Q: What surface does the binder cover on this target, a DUF2750 domain-containing protein from Bacteroidota?

A: A largely hydrophobic patch of strands, bordered by loops and helices bearing charged side chains. All structures and binding effects here come from prediction, not laboratory measurement.

Q: The target sequence is MNLKEKENIIKLEPFKRYQYFIKKIADFEELWTIVNENGDYAISEVDDHSLISFWTAEEFILSNLDKGWENYRPLKICLEDLENELFKIIASENYLVNVFPINGKSGFVVSLEEFRRDLNEELDKIQ

The starting binder is MSADVEEALEALRELLEAVKDNPAASFRLKLGIRQLEAGAIEVELYKSDDGRFITVLWKLDGEDRRLEFDFEEERVYLNN

In silico complex, binder last:
Amino acid sequence: MNLKEKENIIKLEPFKRYQYFIKKIADFEELWTIVNENGDYAISEVDDHSLISFWTAEEFILSNLDKGWENYRPLKICLEDLENELFKIIASENYLVNVFPINGKSGFVVSLEEFRRDLNEELDKIQ
Amino acid sequence: MSADVEEALEALRELLEAVKDNPAASFRLKLGIRQLEAGAIEVELYKSDDGRFITVLWKLDGEDRRLEFDFEEERVYLNN
């Protein structure tokens, strides 16, 4: 991804970054999150909500690791493992999904049900 | 607090109660409500002709903010 394309994506409003994210992970069948040294997912606590964050590519994570996440590292997740394993964790822990937080801007927050619906709709389009 | 801000807050709080079983929509409505409470000015409230959308516009910290609620999708868009 060239620098101009990256700059255009990070300037989008949260929902537009979310739409880009859904299309990209459906097409490339992978997404990224962050984990600590033990492999535990990074979970943000905001009010009474626990959020897990996702991105389309490692490069969007590396620019953000300086702000309280210094001991965390990017982790690639294939779509199969998302659907078969991670969705179960998200459901059991009642996590919300925080999509593409970047440069101090919040991501677009969706429930697991909303995320699964939007992803399935996009997958149906390309098949 | 101005009457425009109070009207917008009343509308968003009614929406928040209506979507209390939708945690993502609730989360984003609460973000908008906090911004309105934090000293928002130039507040405007619009309803679409078909009744599908409610839009609230405001200024906060010199930036234009926009919250839109979609009754069909039960989704809140906040431009941050």

How do they meet?

A: The binder's second helix lies across target V46, H49, L51, L96 and the stretch from G107 to S111. Its fourth strand reaches target E13, F15, F108, E114 and D118.

Q: Each variant faces the incumbent, the best design so far. Take P to G at position 23, F to Y at 69 and N to Y at 80. P23 rests on target L96, F69 has no lasting contact, and N80 grazes target P14 and S106. True or false: predicted binding stays about equal?

A: False; it is worse. Y80 gains target P14 and a hydrogen bond to G107's backbone, but G23 loosens from L96, and binder R75 and Y77 leave target F108. No single mutation can be blamed.

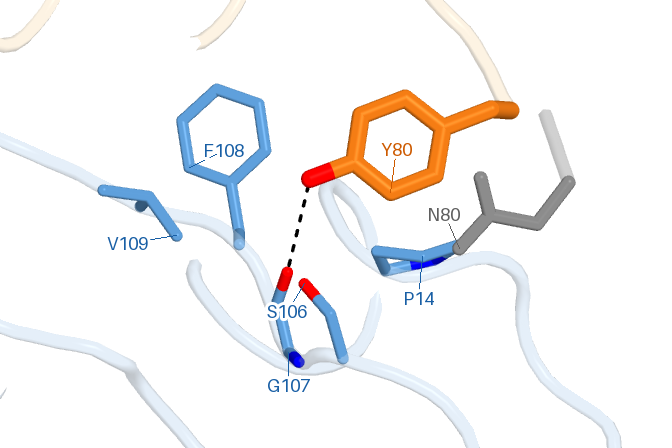
N to Y at 80 near target P14, S106 and G107, with old side chains gray, new ones orange and target residues blue. These views use one predicted model apiece and draw its polar contacts as dashes; a bond that most other predictions lack is treated as absent in the text.

Q: Classify A to P at position 24, where alanine sits against target V110 and S111: affinity-enhancing, affinity-reducing or neutral?

A: Predicted to be affinity-reducing. Proline adds target L96, but binder F27 loses it, so the helix may sit differently.

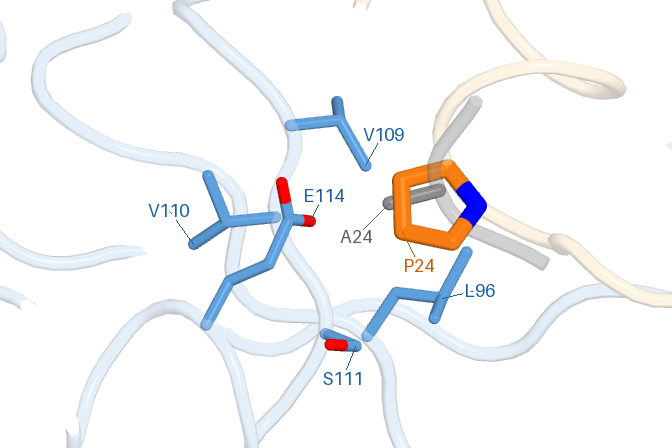
A to P at 24, with target L96, V110 and S111.

Q: V76, in the fourth strand, only brushes target F108. Is V to L at position 76 expected to bind worse?

A: Yes, worse. Leucine's contact is equally faint, which explains nothing; valine may simply suit a strand better.

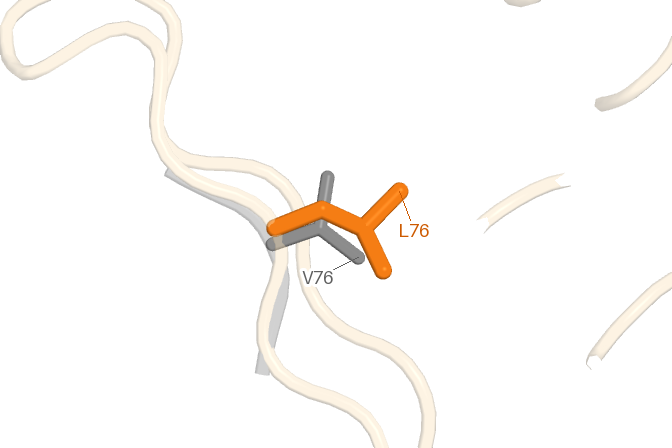
V to L at 76, with no target residue close enough to draw.

Q: N79, in that strand, leans on target E13. True or false: N to G at position 79 leaves predicted binding about equal?

A: False; it is far worse. Glycine hardly reaches E13, and its flexibility may loosen the strand's end.

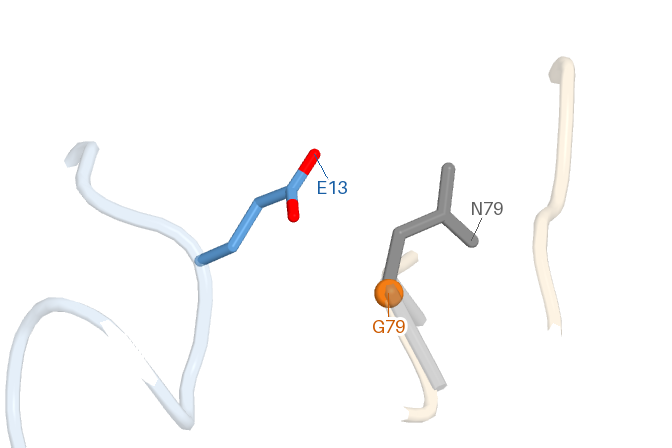
N to G at 79, with target E13.

Q: How does N to S at position 79, the same E13 contact, classify?

A: Neutral, as modelled. Serine only skims target E13 and P14, while binder N80 gains target K105 and a hydrogen bond to L12's backbone. Weaker E13 contact alone therefore seems insufficient to explain glycine's penalty.

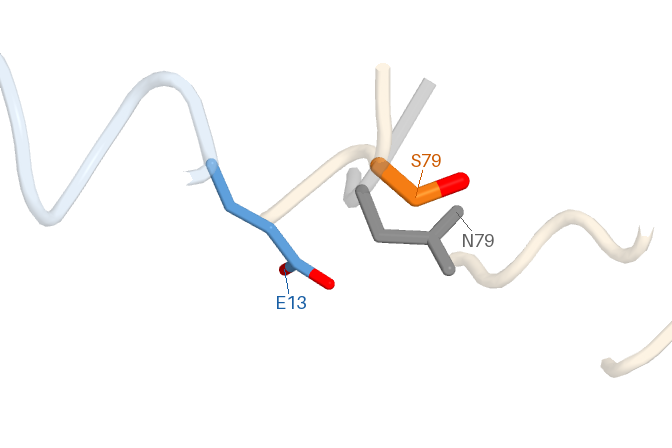
N to S at 79, with target E13.

Q: Consider E to A at position 10, A to P at 24 and R to Q at 28. E10 lacks steady contact, A24 touches target V110 and S111, and R28 lies on target F108 and hydrogen-bonds to G107's backbone. Is predicted binding worse?

A: No, better, and this becomes the incumbent. P24 covers target V109, V110 and S111, Q28 makes only glancing contacts, and binder F27 loses target L96. Since proline alone hurt, the gain presumably needs at least one of the other mutations.

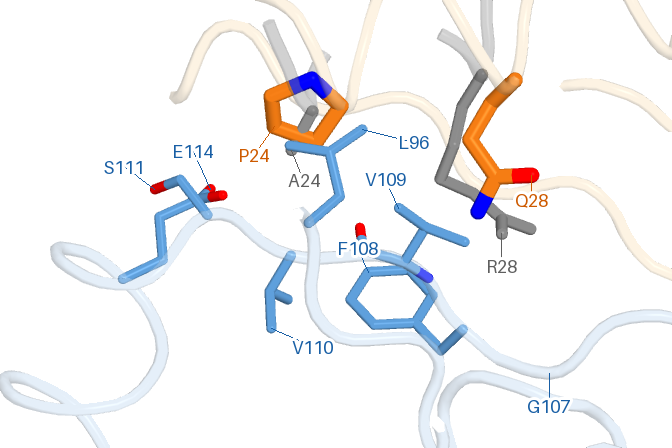
A to P at 24 and R to Q at 28, with target G107 through S111.

Q: Take R to H at position 75, N to Y at 79 and N to D at 80. R75 lies on target F108 and forms salt bridges with E114 and D118, N79 meets target E13, and N80 grazes target P14 and K105. True or false: about equal?

A: False; predicted binding is far worse. H75 hydrogen-bonds to E114 but loses F108 and both bridges. Y79 touches E13 and P14, and D80 scarcely reaches K105. Losing arginine's reach and charge is a plausible cause, though not isolated.

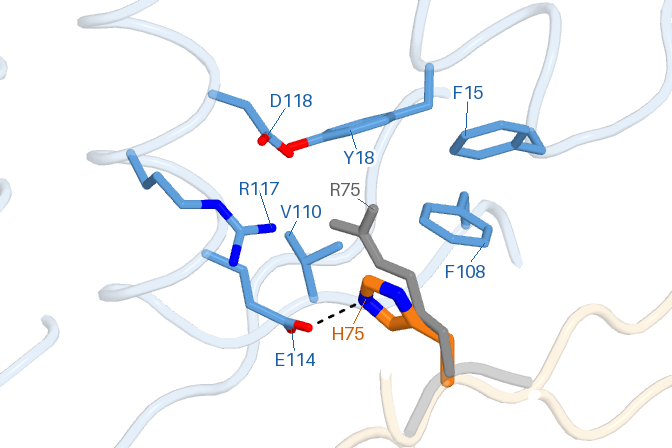
R to H at 75, with target F108, E114 and D118.

Q: Classify N to Y at position 80 alone, replacing that faint contact with P14 and K105.

A: Affinity-enhancing in the prediction, and carried forward. Y80 lies against target K105, hydrogen-bonds to it through its own backbone, and also bonds to S106. Binder Q28 gains a hydrogen bond to target V109's backbone. A ring with a hydroxyl seems to suit this polar loop, although it appeared in a losing combination earlier.

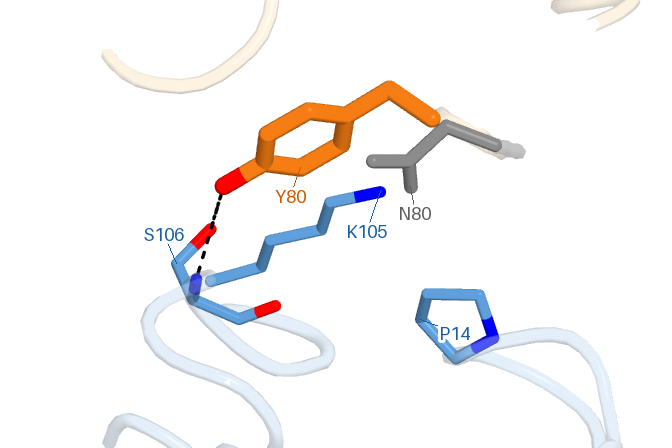
N to Y at 80, with target P14, K105 and S106.

Q: What about P to T at position 24, R to I at 34 and N to L at 79? P24 covers target V109 to S111, R34 pairs with target D47, and N79 meets target E13. Is predicted binding worse?

A: Yes, far worse. T24 adds target L96 and a hydrogen bond to E114, and L79 keeps E13, but I34 loses its partner. Binder K30 switches to D47, abandoning target D48 and H49. Disrupting these charge pairs may outweigh the additions.

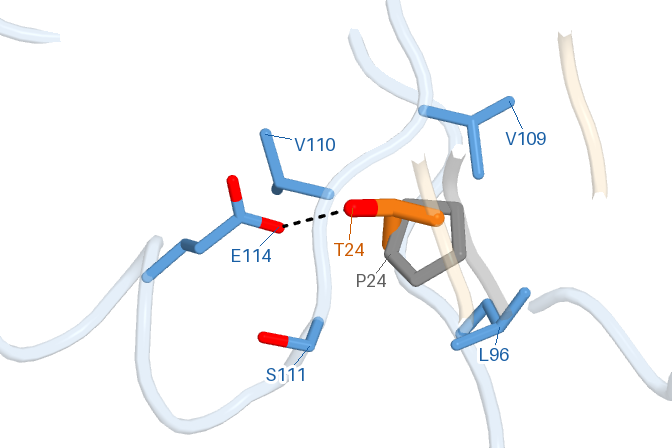
P to T at 24, with target L96, V109 through S111, and E114.

Q: Y80 holds target K105 and S106. True or false: Y to L at position 80 is modelled to bind about equally?

A: False; it binds worse in the model. Only the backbone bond to K105 survives, and binder K30 loses target D48 and H49. Hydrophobic bulk apparently cannot replace tyrosine here.

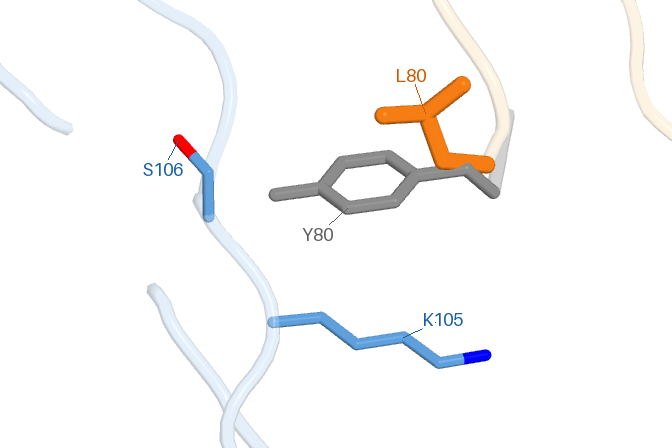
Y to L at 80, with target K105 and S106.

Q: Classify V to S at position 19, a first-helix site without steady target contact.

A: Predicted to be affinity-enhancing, giving a new incumbent. Serine makes no steady contact either, so the interface doesn't explain the gain.

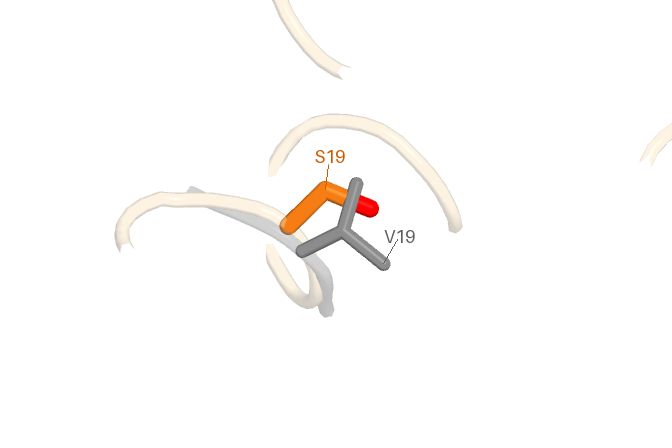
V to S at 19, with no target residue close enough to draw.

Q: P23 rests on target L96. Is P to G at position 23 alone expected to bind worse?

A: No, about equally, so the incumbent stays. Glycine just brushes target H49 and L96, suggesting that proline's contact contributes little.

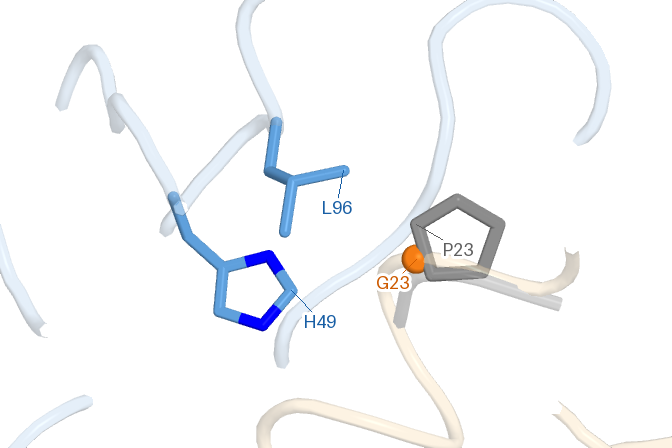
P to G at 23, with target H49 and L96.

Q: F27 nestles among target V46, H49, L51, S106 and V109. True or false: F to P at position 27 leaves predicted binding about equal?

A: False; it is far worse, and the model cannot place the binder reliably. Proline removes the aromatic ring and probably disrupts the helix.

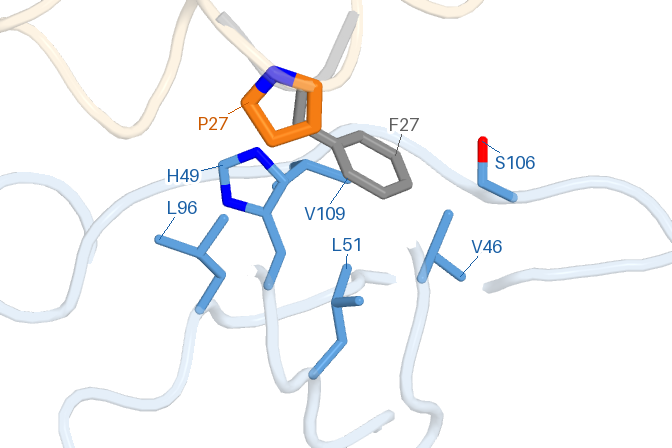
F to P at 27, overlaid on the earlier design's pose, with target V46, H49, L51 and V109.

Q: Classify P to T at position 23, F to H at 27 and K to L at 30. P23 touches target L96, F27 fills that hydrophobic patch, and K30 bridges to target D48 and hydrogen-bonds to H49.

A: Affinity-reducing, by prediction. T23 grazes L96, H27 keeps most ring contacts and bonds to H49, and L30 trades lysine's partners for target D47. Binder R75 also loses target D118. A more polar ring and a missing charge could both contribute.

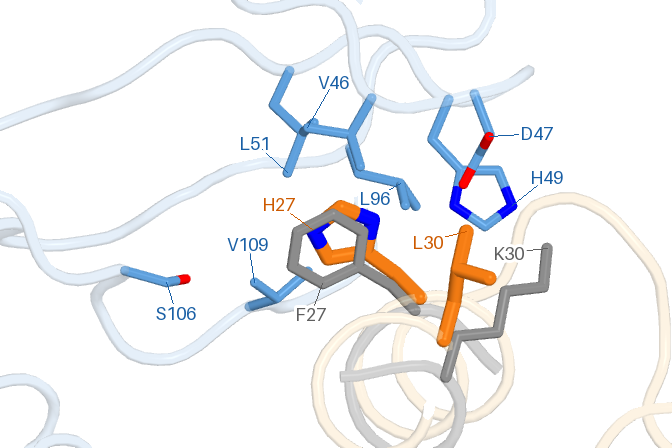
F to H at 27 and K to L at 30, with target V46, D47, H49 and L51.

Q: Take P to G at position 23, L to V at 57 and E to A at 73. P23 touches target L96, L57 has no steady partner, and E73 skims target R117. Is predicted binding worse?

A: No, about equal, and nothing is kept. G23 again brushes H49 and L96, while V57 and A73 lack steady contacts. Little of importance seems lost.

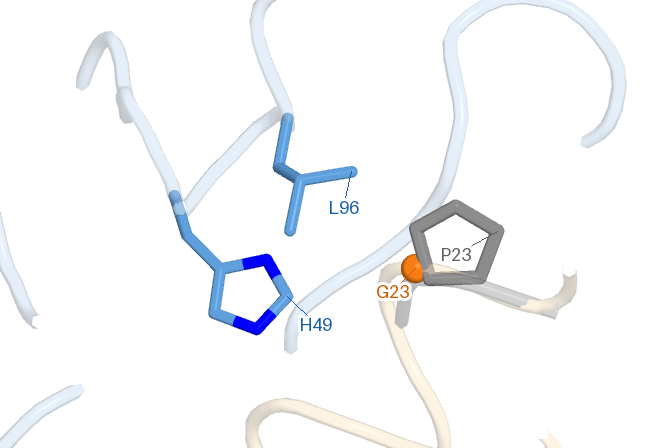
P to G at 23, with target H49 and L96.

Q: E74, in the fourth strand, has no lasting target contact. True or false: E to D at position 74 leaves predicted binding about equal?

A: True, so the incumbent stands. Aspartate keeps the charge and likewise has no steady partner.

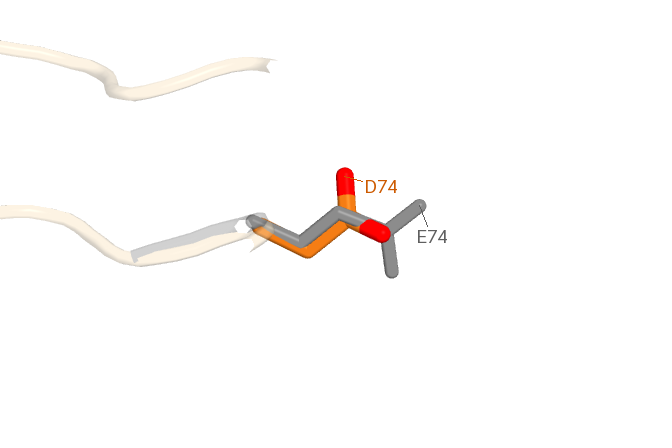
E to D at 74, with no target residue close enough to draw.

Q: Classify D to T at position 4, I to T at 41 and E to K at 72, all sites without steady target contact.

A: Neutral in the prediction, and not adopted. The replacements don't engage the target either, which probably explains it.

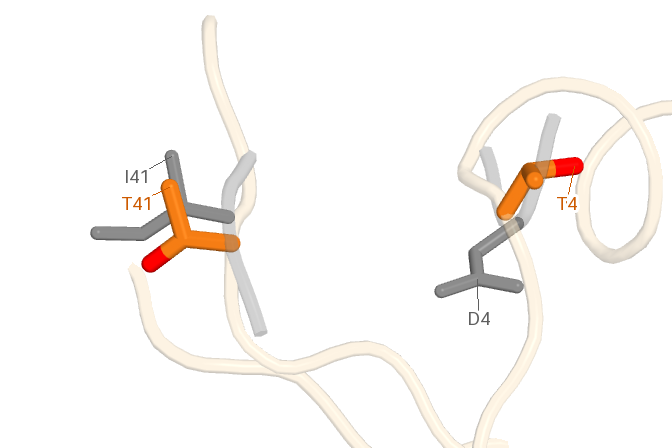
D to T at 4 and I to T at 41, with no target residue close enough to draw.

Q: Which design is best overall?

A: The one carrying A10, S19, P24, Q28 and Y80. It is predicted to bind far better than the start, with a confidently modelled interface.

Its sequence is MSADVEEALAALRELLEASKDNPPASFQLKLGIRQLEAGAIEVELYKSDDGRFITVLWKLDGEDRRLEFDFEEERVYLNY

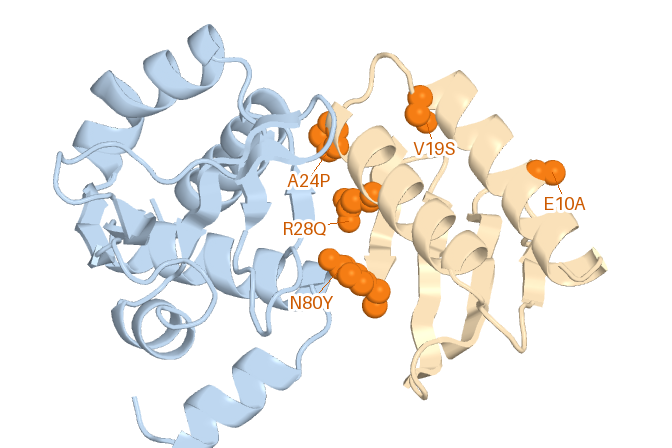
The final complex, target pale blue and binder pale orange, with side chains that differ from the start as orange spheres.

Q: What does this target want from a binder?

A: The predictions favor a hydrophobic ring at binder position 27, against target V46, L51 and V109, and tyrosine at 80, against target K105 and S106. Binder Y77, never varied, covers target F15 and F108. Positive side chains at 30, 34 and 75 meet the target's acidic D48, D47, and E114 with D118, though their worth is inferred from combined mutations. P24 and Q28 are favored as part of a set with A10, and S19 helps for unclear reasons.

Position 23 tolerates glycine, and 79 tolerates serine. The predictions argue against proline at 27, glycine at 79, leucine at 76 or 80, and combinations that remove those positive charges.